Target, 3'-phosphate/5'-hydroxy nucleic acid ligase from Actinomycetes: METDSLPVRLPGARADTLMWARVEDVEQQALDQLRNISRLPWVHGLRVMPDVHLGKGATVGSVVAMRNAVSPAAVGVDIGCGMQAVRTSLTTADLPDDLHALRLAVEKAIPVGFSAHKSMPDVRRLGLNHGRFAGWDRFWERFGALHDDVQDRERKAKQQMGSLGGGNHFLELTSDDEGQVWLMLHSGSRNIGKEIAERHIYKAKGLDHNLGLPDRDLAVFLAGTAEMDAYLSDLYWAQEYAARNRAVMRTSVSNETLGKRSKGGLPAG

Starting nanobody, numbered sequentially along the chain: QVQLQESGGGLVQPGGSLRLSCAASGTISNIFLLGWYRQAPGKERELVASINDEGRALYAESVEGRFTISRDNVKNTLYLQMNSLKPEDTAMYYCRDFTSGSWGQGTQVTVSS

Predicted structure:
Amino acid sequence: METDSLPVRLPGARADTLMWARVEDVEQQALDQLRNISRLPWVHGLRVMPDVHLGKGATVGSVVAMRNAVSPAAVGVDIGCGMQAVRTSLTTADLPDDLHALRLAVEKAIPVGFSAHKSMPDVRRLGLNHGRFAGWDRFWERFGALHDDVQDRERKAKQQMGSLGGGNHFLELTSDDEGQVWLMLHSGSRNIGKEIAERHIYKAKGLDHNLGLPDRDLAVFLAGTAEMDAYLSDLYWAQEYAARNRAVMRTSVSNETLGKRSKGGLPAG
Amino acid sequence: QVQLQESGGGLVQPGGSLRLSCAASGTISNIFLLGWYRQAPGKERELVASINDEGRALYAESVEGRFTISRDNVKNTLYLQMNSLKPEDTAMYYCRDFTSGSWGQGTQVTVSS
Repeated sequence: METDSLPVRLPGARADTLMWARVEDVEQQALDQLRNISRLPWVHGLRVMPDVHLGKGATVGSVVAMRNAVSPAAVGVDIGCGMQAVRTSLTTADLPDDLHALRLAVEKAIPVGFSAHKSMPDVRRLGLNHGRFAGWDRFWERFGALHDDVQDRERKAKQQMGSLGGGNHFLELTSDDEGQVWLMLHSGSRNIGKEIAERHIYKAKGLDHNLGLPDRDLAVFLAGTAEMDAYLSDLYWAQEYAARNRAVMRTSVSNETLGKRSKGGLPAG
Repeated sequence: QVQLQESGGGLVQPGGSLRLSCAASGTISNIFLLGWYRQAPGKERELVASINDEGRALYAESVEGRFTISRDNVKNTLYLQMNSLKPEDTAMYYCRDFTSGSWGQGTQVTVSS
């Protein structure tokens, strides 16, 4: 058999572990981590991508197929993190020669890092009170059903709606080879998503079936339990928060920066 | 509701072997994960081993290589084969169904000369 044929099975793994990388090209600590994950009773299989390397809890570059279980640590603390590309109504001819002032205007509209709005942006004025993002009152009413230990965070969550945060999150204006201007946005669920995730990770680590695991970051919720149902409910709320956060930022940039560009100007995109 | 009953405990000399059983009865459907716990006097209950419905097992470090967990899905019975027993293995052993949260009554294992 040719050893260069991908995918290959990971020797010593218990659950079905297929790799789109050669075993000799993967660091030993990552291979050991994959083997340990493959032994867990709720792991049905693993699929390992070429960029595989050692991670905290779960191996980076792996997809872990679980049966009757979900790992809140493997889902991560930036719940609902995602990327959008939005085609604007602008071309490069519509942009000023020096983009510094445009960058400052975007930064004024979109708080970054630890910054937040003084109050939640007016979603009706932004046109976000109908269609996909209708139902803001119901969305915020569901906040009361979240984990008890995040209930004091509602004001902060509202203030952070429409803000970028830090880390690998970004908002950029770019152009394509035809001069079309695009808005690129990478963002997540801000502080509230992190707080929700951390409380559920802590809760999972305390559950009986997770006591004695060799790596506490592998803790899971099991299907059919109240703690799984509570986690999924909070997770879905935080994912919706992240989607709404991106919509507010995208629309705020369009209205504040691109809508103010010039008279007779182009529609906000 | 799942009901669990352990058996097979007893007194054994160091280096000896025992086989524990746990019979599951009642409303039995989709028992995904079963396990054995133990509790020594004055200590907290600790997980010994767990096993899913396809026979995939996980062991505590202190017992790996010496204990073997298994299950018979036709008889709805969980087993723990304990070899090379040490005095430190002396404890009340409990069976658990992780989904329903049910526990058995326990069976005593005593390892002494």

Every structure and outcome here is a computed prediction, not a laboratory measurement.

## Design 1

Q: Does the binder swap R96I, in CDR3, help or hurt binding?

A: It is predicted to hurt badly. R96 forms a salt bridge with target D208, which isoleucine cannot, and no reliable pose emerges. The starting design may depend on that pairing.

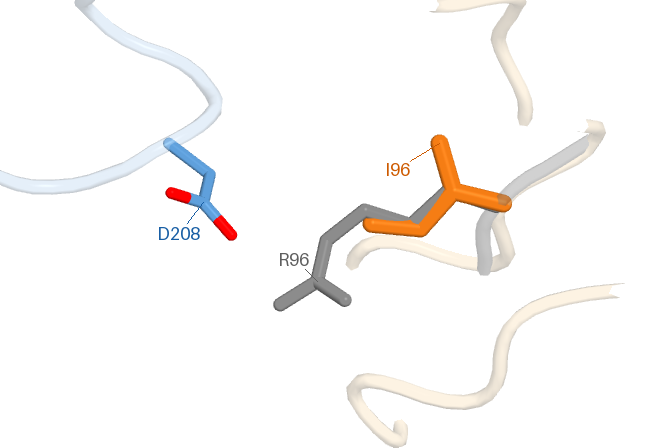
R96I overlaid on the earlier pose near target D208, with the old side chain gray, the new orange and the target blue. Each close-up shows one of several predicted models, with close polar atoms joined by dashes; the text goes by what most predictions agree on, which may be fewer bonds.

## Design 2

Q: Are S29A and F32L in CDR1, with G101K in CDR3, likely to gain or lose affinity?

A: A gain is predicted, and all three carry forward. Binder position 32 trades target W42 and R67 for A223, keeping N68. The new lysine pairs with target E227, while position 29 makes no lasting contact either way. The salt bridge plausibly helps, but no swap is isolated.

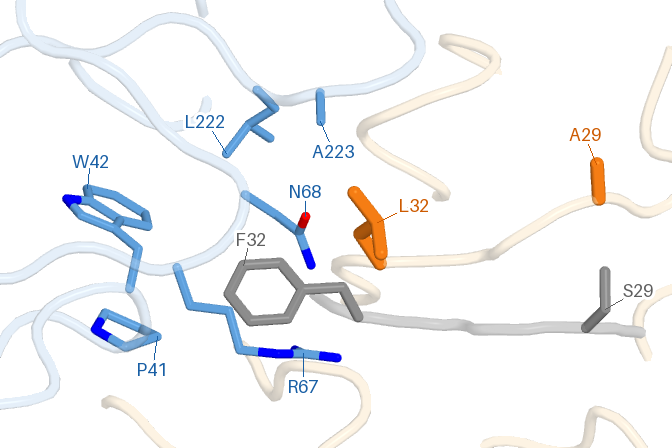
F32L and S29A, with target W42, R67, N68 and A223.

## Design 3

Q: True or false: S50L, in CDR2, would outperform the best design so far?

A: True, by prediction, and it is kept. Serine only grazes target P41, whereas leucine rests against it. The added nonpolar contact seems to outweigh a lost hydrogen bond between binder Y37 and target D208.

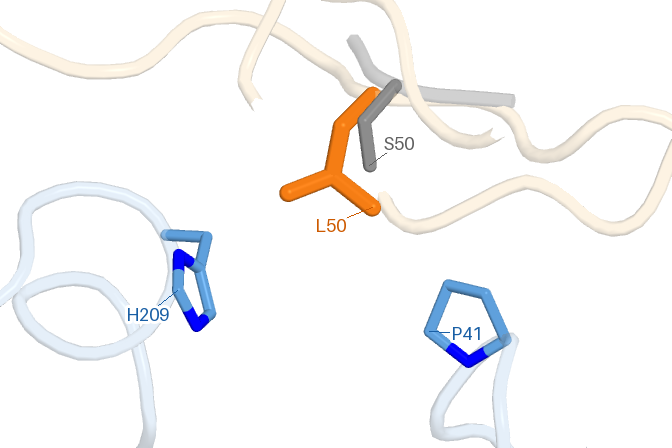
S50L, with target P41 and H209.

## Design 4

Q: How do L32Y, L58G and K101N together affect affinity?

A: Predicted affinity falls steeply, with no dependable pose. Glycine removes the CDR2 side chain lying against target P41, asparagine lacks the charge to pair with target E227, and tyrosine enlarges the residue beside target N68. Any could contribute.

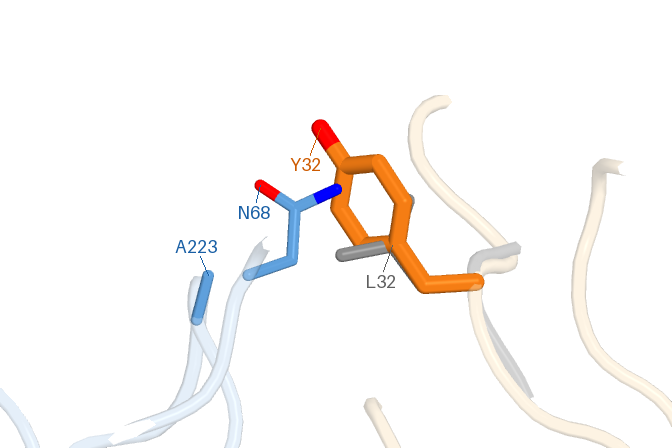
L32Y overlaid on the earlier pose, with target N68 and A223.

## Design 5

Q: Does L32Y alone help or hurt?

A: Neither, the prediction says, so leucine stays. Tyrosine gives up target A223 but keeps N68 and hydrogen-bonds to the backbone of target R67, apparently an even trade. Suspicion for the previous result shifts toward L58G, K101N or the combination.

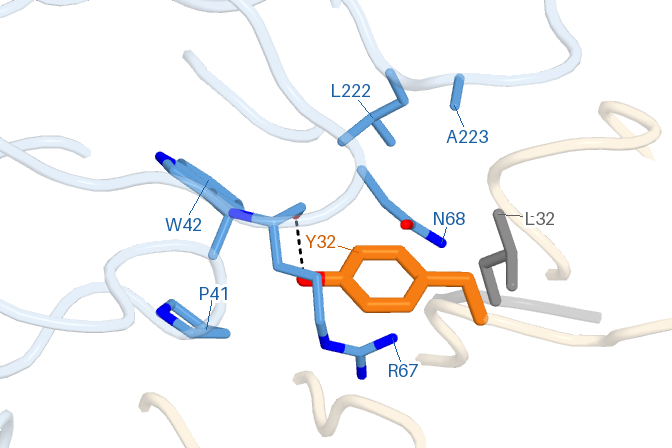
L32Y, with target R67, N68 and A223.

## Design 6

Q: Would L32E with R56L, in CDR2, gain or lose affinity?

A: A large loss is expected. Glutamate bridges to target R67 and hydrogen-bonds to N68, while leucine removes a positive charge near target R14 and touches R14 and R39 instead of P41. Yet the pose shifts, breaking hydrogen bonds from binder Y37 to target D208 and binder E54 to target H44. Attractive local pairings may come at the expense of overall fit.

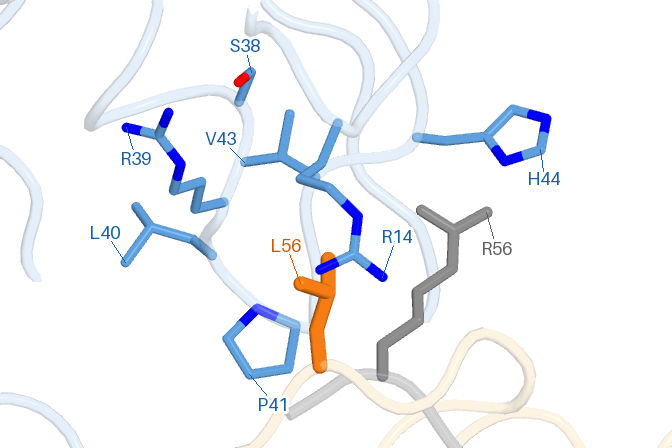
R56L, with target R14, R39 and P41.

## Design 7

Q: True or false: the CDR2 swaps L50G and A57L would beat the best design so far?

A: False; predicted binding is far weaker, and the pose is uncertain. Glycine strips away the leucine covering target P41, a plausible cause. Binder A57 bonds to target R14 through its backbone, which leucine could also do, though its bulk may interfere.

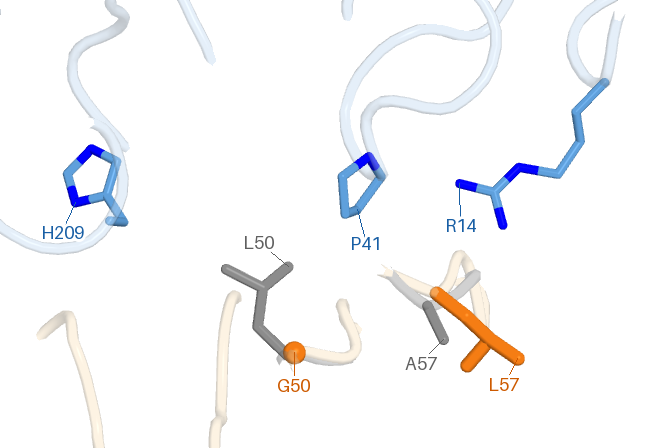
A57L and L50G overlaid on the earlier pose, with target R14, P41 and H209.

## Design 8

Q: What do L50F and A57Q do to affinity?

A: Predicted affinity decreases. Phenylalanine keeps target P41 and also reaches W42 and H209, while glutamine preserves the backbone bond to target R14. These contacts do not explain the decline, and either swap could be responsible.

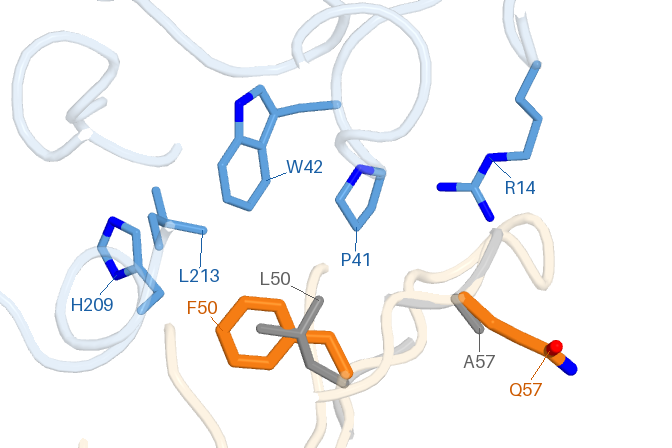
L50F and A57Q, with target R14, P41, W42 and H209.

## Design 9

Q: Do L32P and the CDR2 swap D53N help or hurt?

A: They are predicted to hurt greatly, leaving no convincing pose. Asparagine removes the charge that pairs binder D53 with target R67, and proline may distort CDR1 beside target N68 and A223. The two effects cannot be separated.

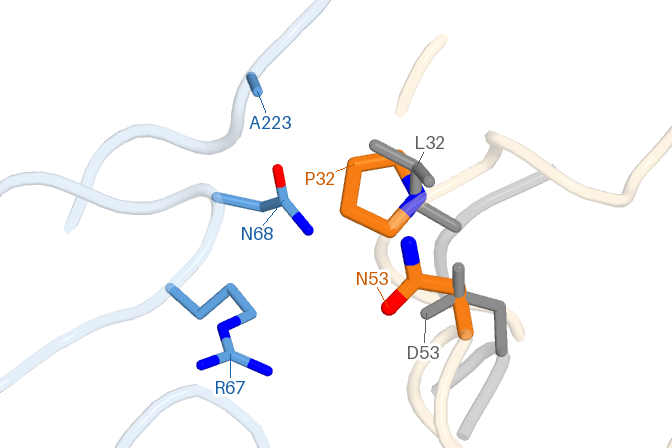
L32P and D53N, with target R67, N68 and A223.

## Design 10

Q: Is E54Y, in CDR2, likely to gain or lose affinity?

A: It is likely to lose a great deal. Glutamate forms a salt bridge with target R67 and a hydrogen bond with H44. Tyrosine still touches and hydrogen-bonds to R67, but loses those other links, and binder D53 loses its salt bridge too. This arginine appears to want acidic partners.

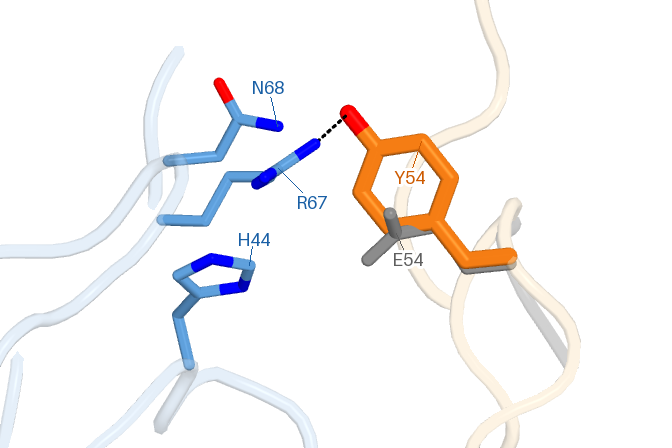
E54Y, with target H44 and R67.

## Design 11

Q: True or false: I28L, in CDR1, with R96I would outperform the best design so far?

A: True, in the prediction, and both are kept. Binder position 96 gives up its salt bridge to target D208, and neither new side chain holds a steady target contact. Binder L32 gains target L222, while binder T99 leaves target G224. These contacts hardly explain the gain. R96I fared very poorly in design 1, so its effect seems to depend on I28L or the swaps adopted since.

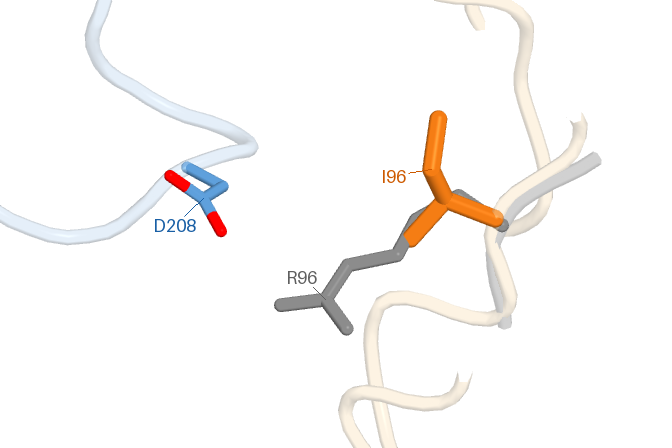
R96I, with target D208.

## Design 12

Q: How does F98V, in CDR3, affect affinity?

A: Computed affinity drops sharply. Phenylalanine lies against target D208 and H209, but valine reaches only H209. Binder L32, L33 and L50 also lose touch with target L222, H209 and W42, respectively, suggesting that the large ring helps seat the wider interface.

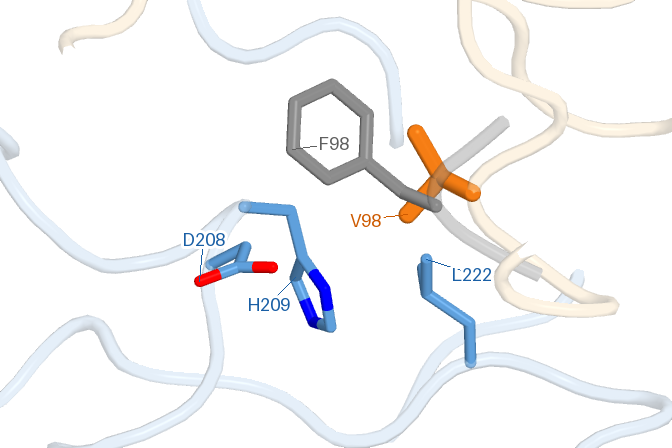
F98V, with target D208, H209 and L222.

## Design 13

Q: Does L32Y help or hurt in the present background?

A: Neither is predicted, and leucine again stays. Tyrosine keeps target N68 and L222 and adds contact with R67, including a hydrogen bond to its backbone. The site seems to accommodate the ring without rewarding it.

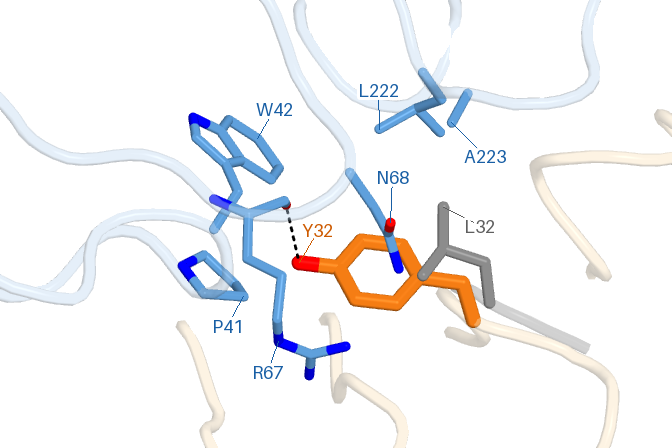
L32Y, with target R67, N68 and L222.

## Design 14

Q: Would E54Q, A57E and F98A gain or lose affinity?

A: A heavy loss is predicted. Glutamine still touches target R67 but loses the salt bridge and the bond to H44. Alanine keeps target H209 but not D208, and binder position 57 retains its backbone bond to target R14. This fits the earlier losses at 54 and 98, without singling out either.

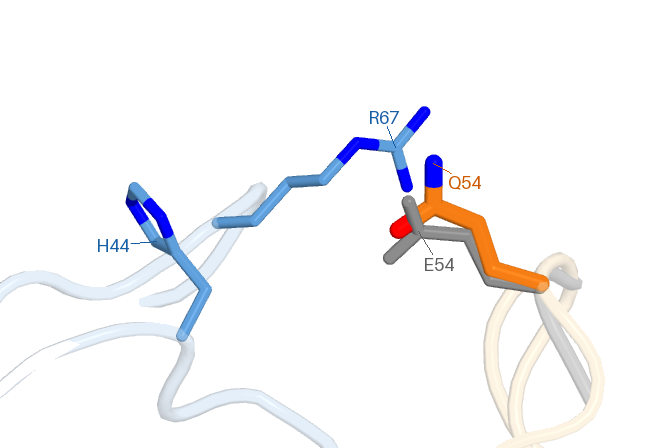
E54Q, with target H44 and R67.

## Design 15

Q: True or false: N52V, in CDR2, would beat the best design so far?

A: False; it is predicted to bind more weakly. Valine still touches target P41 but cannot make asparagine's hydrogen bond to its backbone. Binder R56 picks up such a bond, yet binder D53 and E54 lose their links to target R67 and H44, respectively. Asparagine probably helps position this loop.

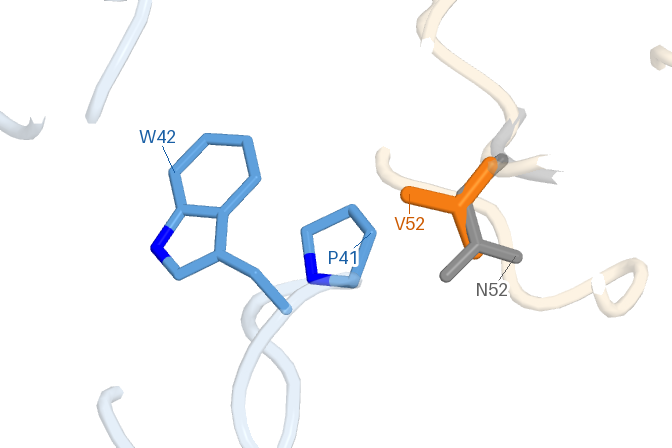
N52V, with target P41 and W42.

## Design 16

Q: What is the effect of L50A with N52V on affinity?

A: Predicted affinity plunges, and no trustworthy pose remains. Besides removing the hydrogen bond to target P41, this shortens the binder leucine now resting against target W42. The loss is larger than with N52V alone, suggesting that position 50 needs nonpolar bulk.

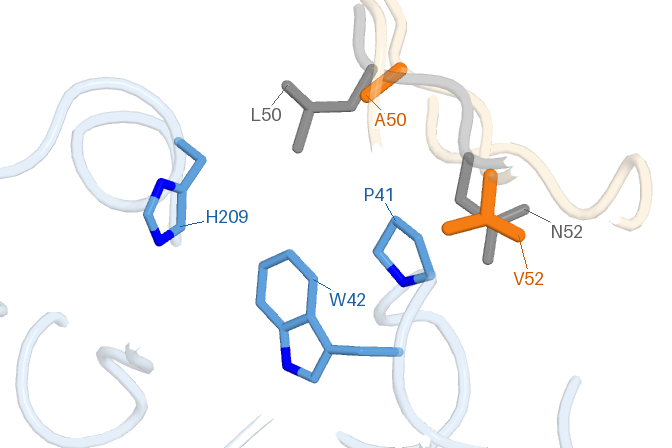
N52V and L50A, with target P41, W42 and H209.

## Design 17

Q: Does D53P help or hurt?

A: It is predicted to hurt severely. Aspartate pairs with target R67, whereas proline finds no lasting partner. Binder E54 and R56 also lose target H44, and binder L32 loses target L222. Both the missing charge and a constrained loop may contribute.

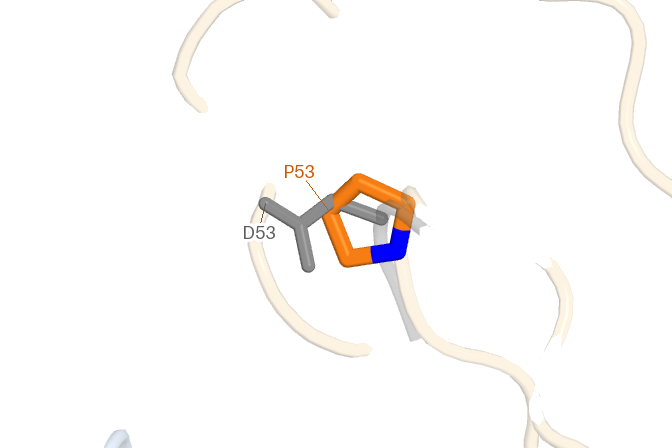
D53P, with the old binder overlaid on the new pose and no target residue near enough to draw.

## What the predictions favor

The best overall is design 11, carrying I28L, S29A, F32L, S50L, R96I and G101K. It has a confidently modelled interface and far better predicted binding than the start.

Its sequence: QVQLQESGGGLVQPGGSLRLSCAASGTLANILLLGWYRQAPGKERELVALINDEGRALYAESVEGRFTISRDNVKNTLYLQMNSLKPEDTAMYYCIDFTSKSWGQGTQVTVSS

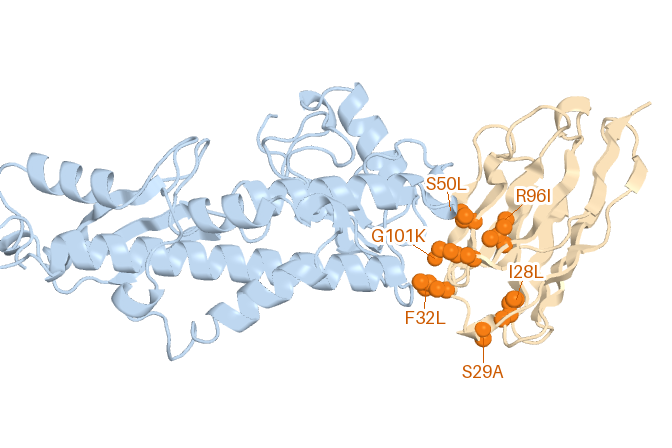
The whole final complex, with the target pale blue, the binder pale orange and changed side chains as orange spheres.

The predictions favor a binder whose CDR2 offers acidic D53 and E54 to target R67, a hydrogen bond from N52 to the backbone of target P41, and a medium-sized nonpolar leucine at 50 beside target P41 and W42. In CDR3, they favor the large ring of F98 against target D208 and H209. Binder position 32 takes leucine or tyrosine about equally, while position 96 can do without its salt bridge in the later background.

Binder K101 opposite target E227, and binder R56 and L58 against target P41, look worth keeping, though none was changed alone. The predictions argue against removing the acids at 53 and 54, shrinking 50 or 98, giving up the hydrogen bond at 52, or assuming that extra contacts mean tighter binding.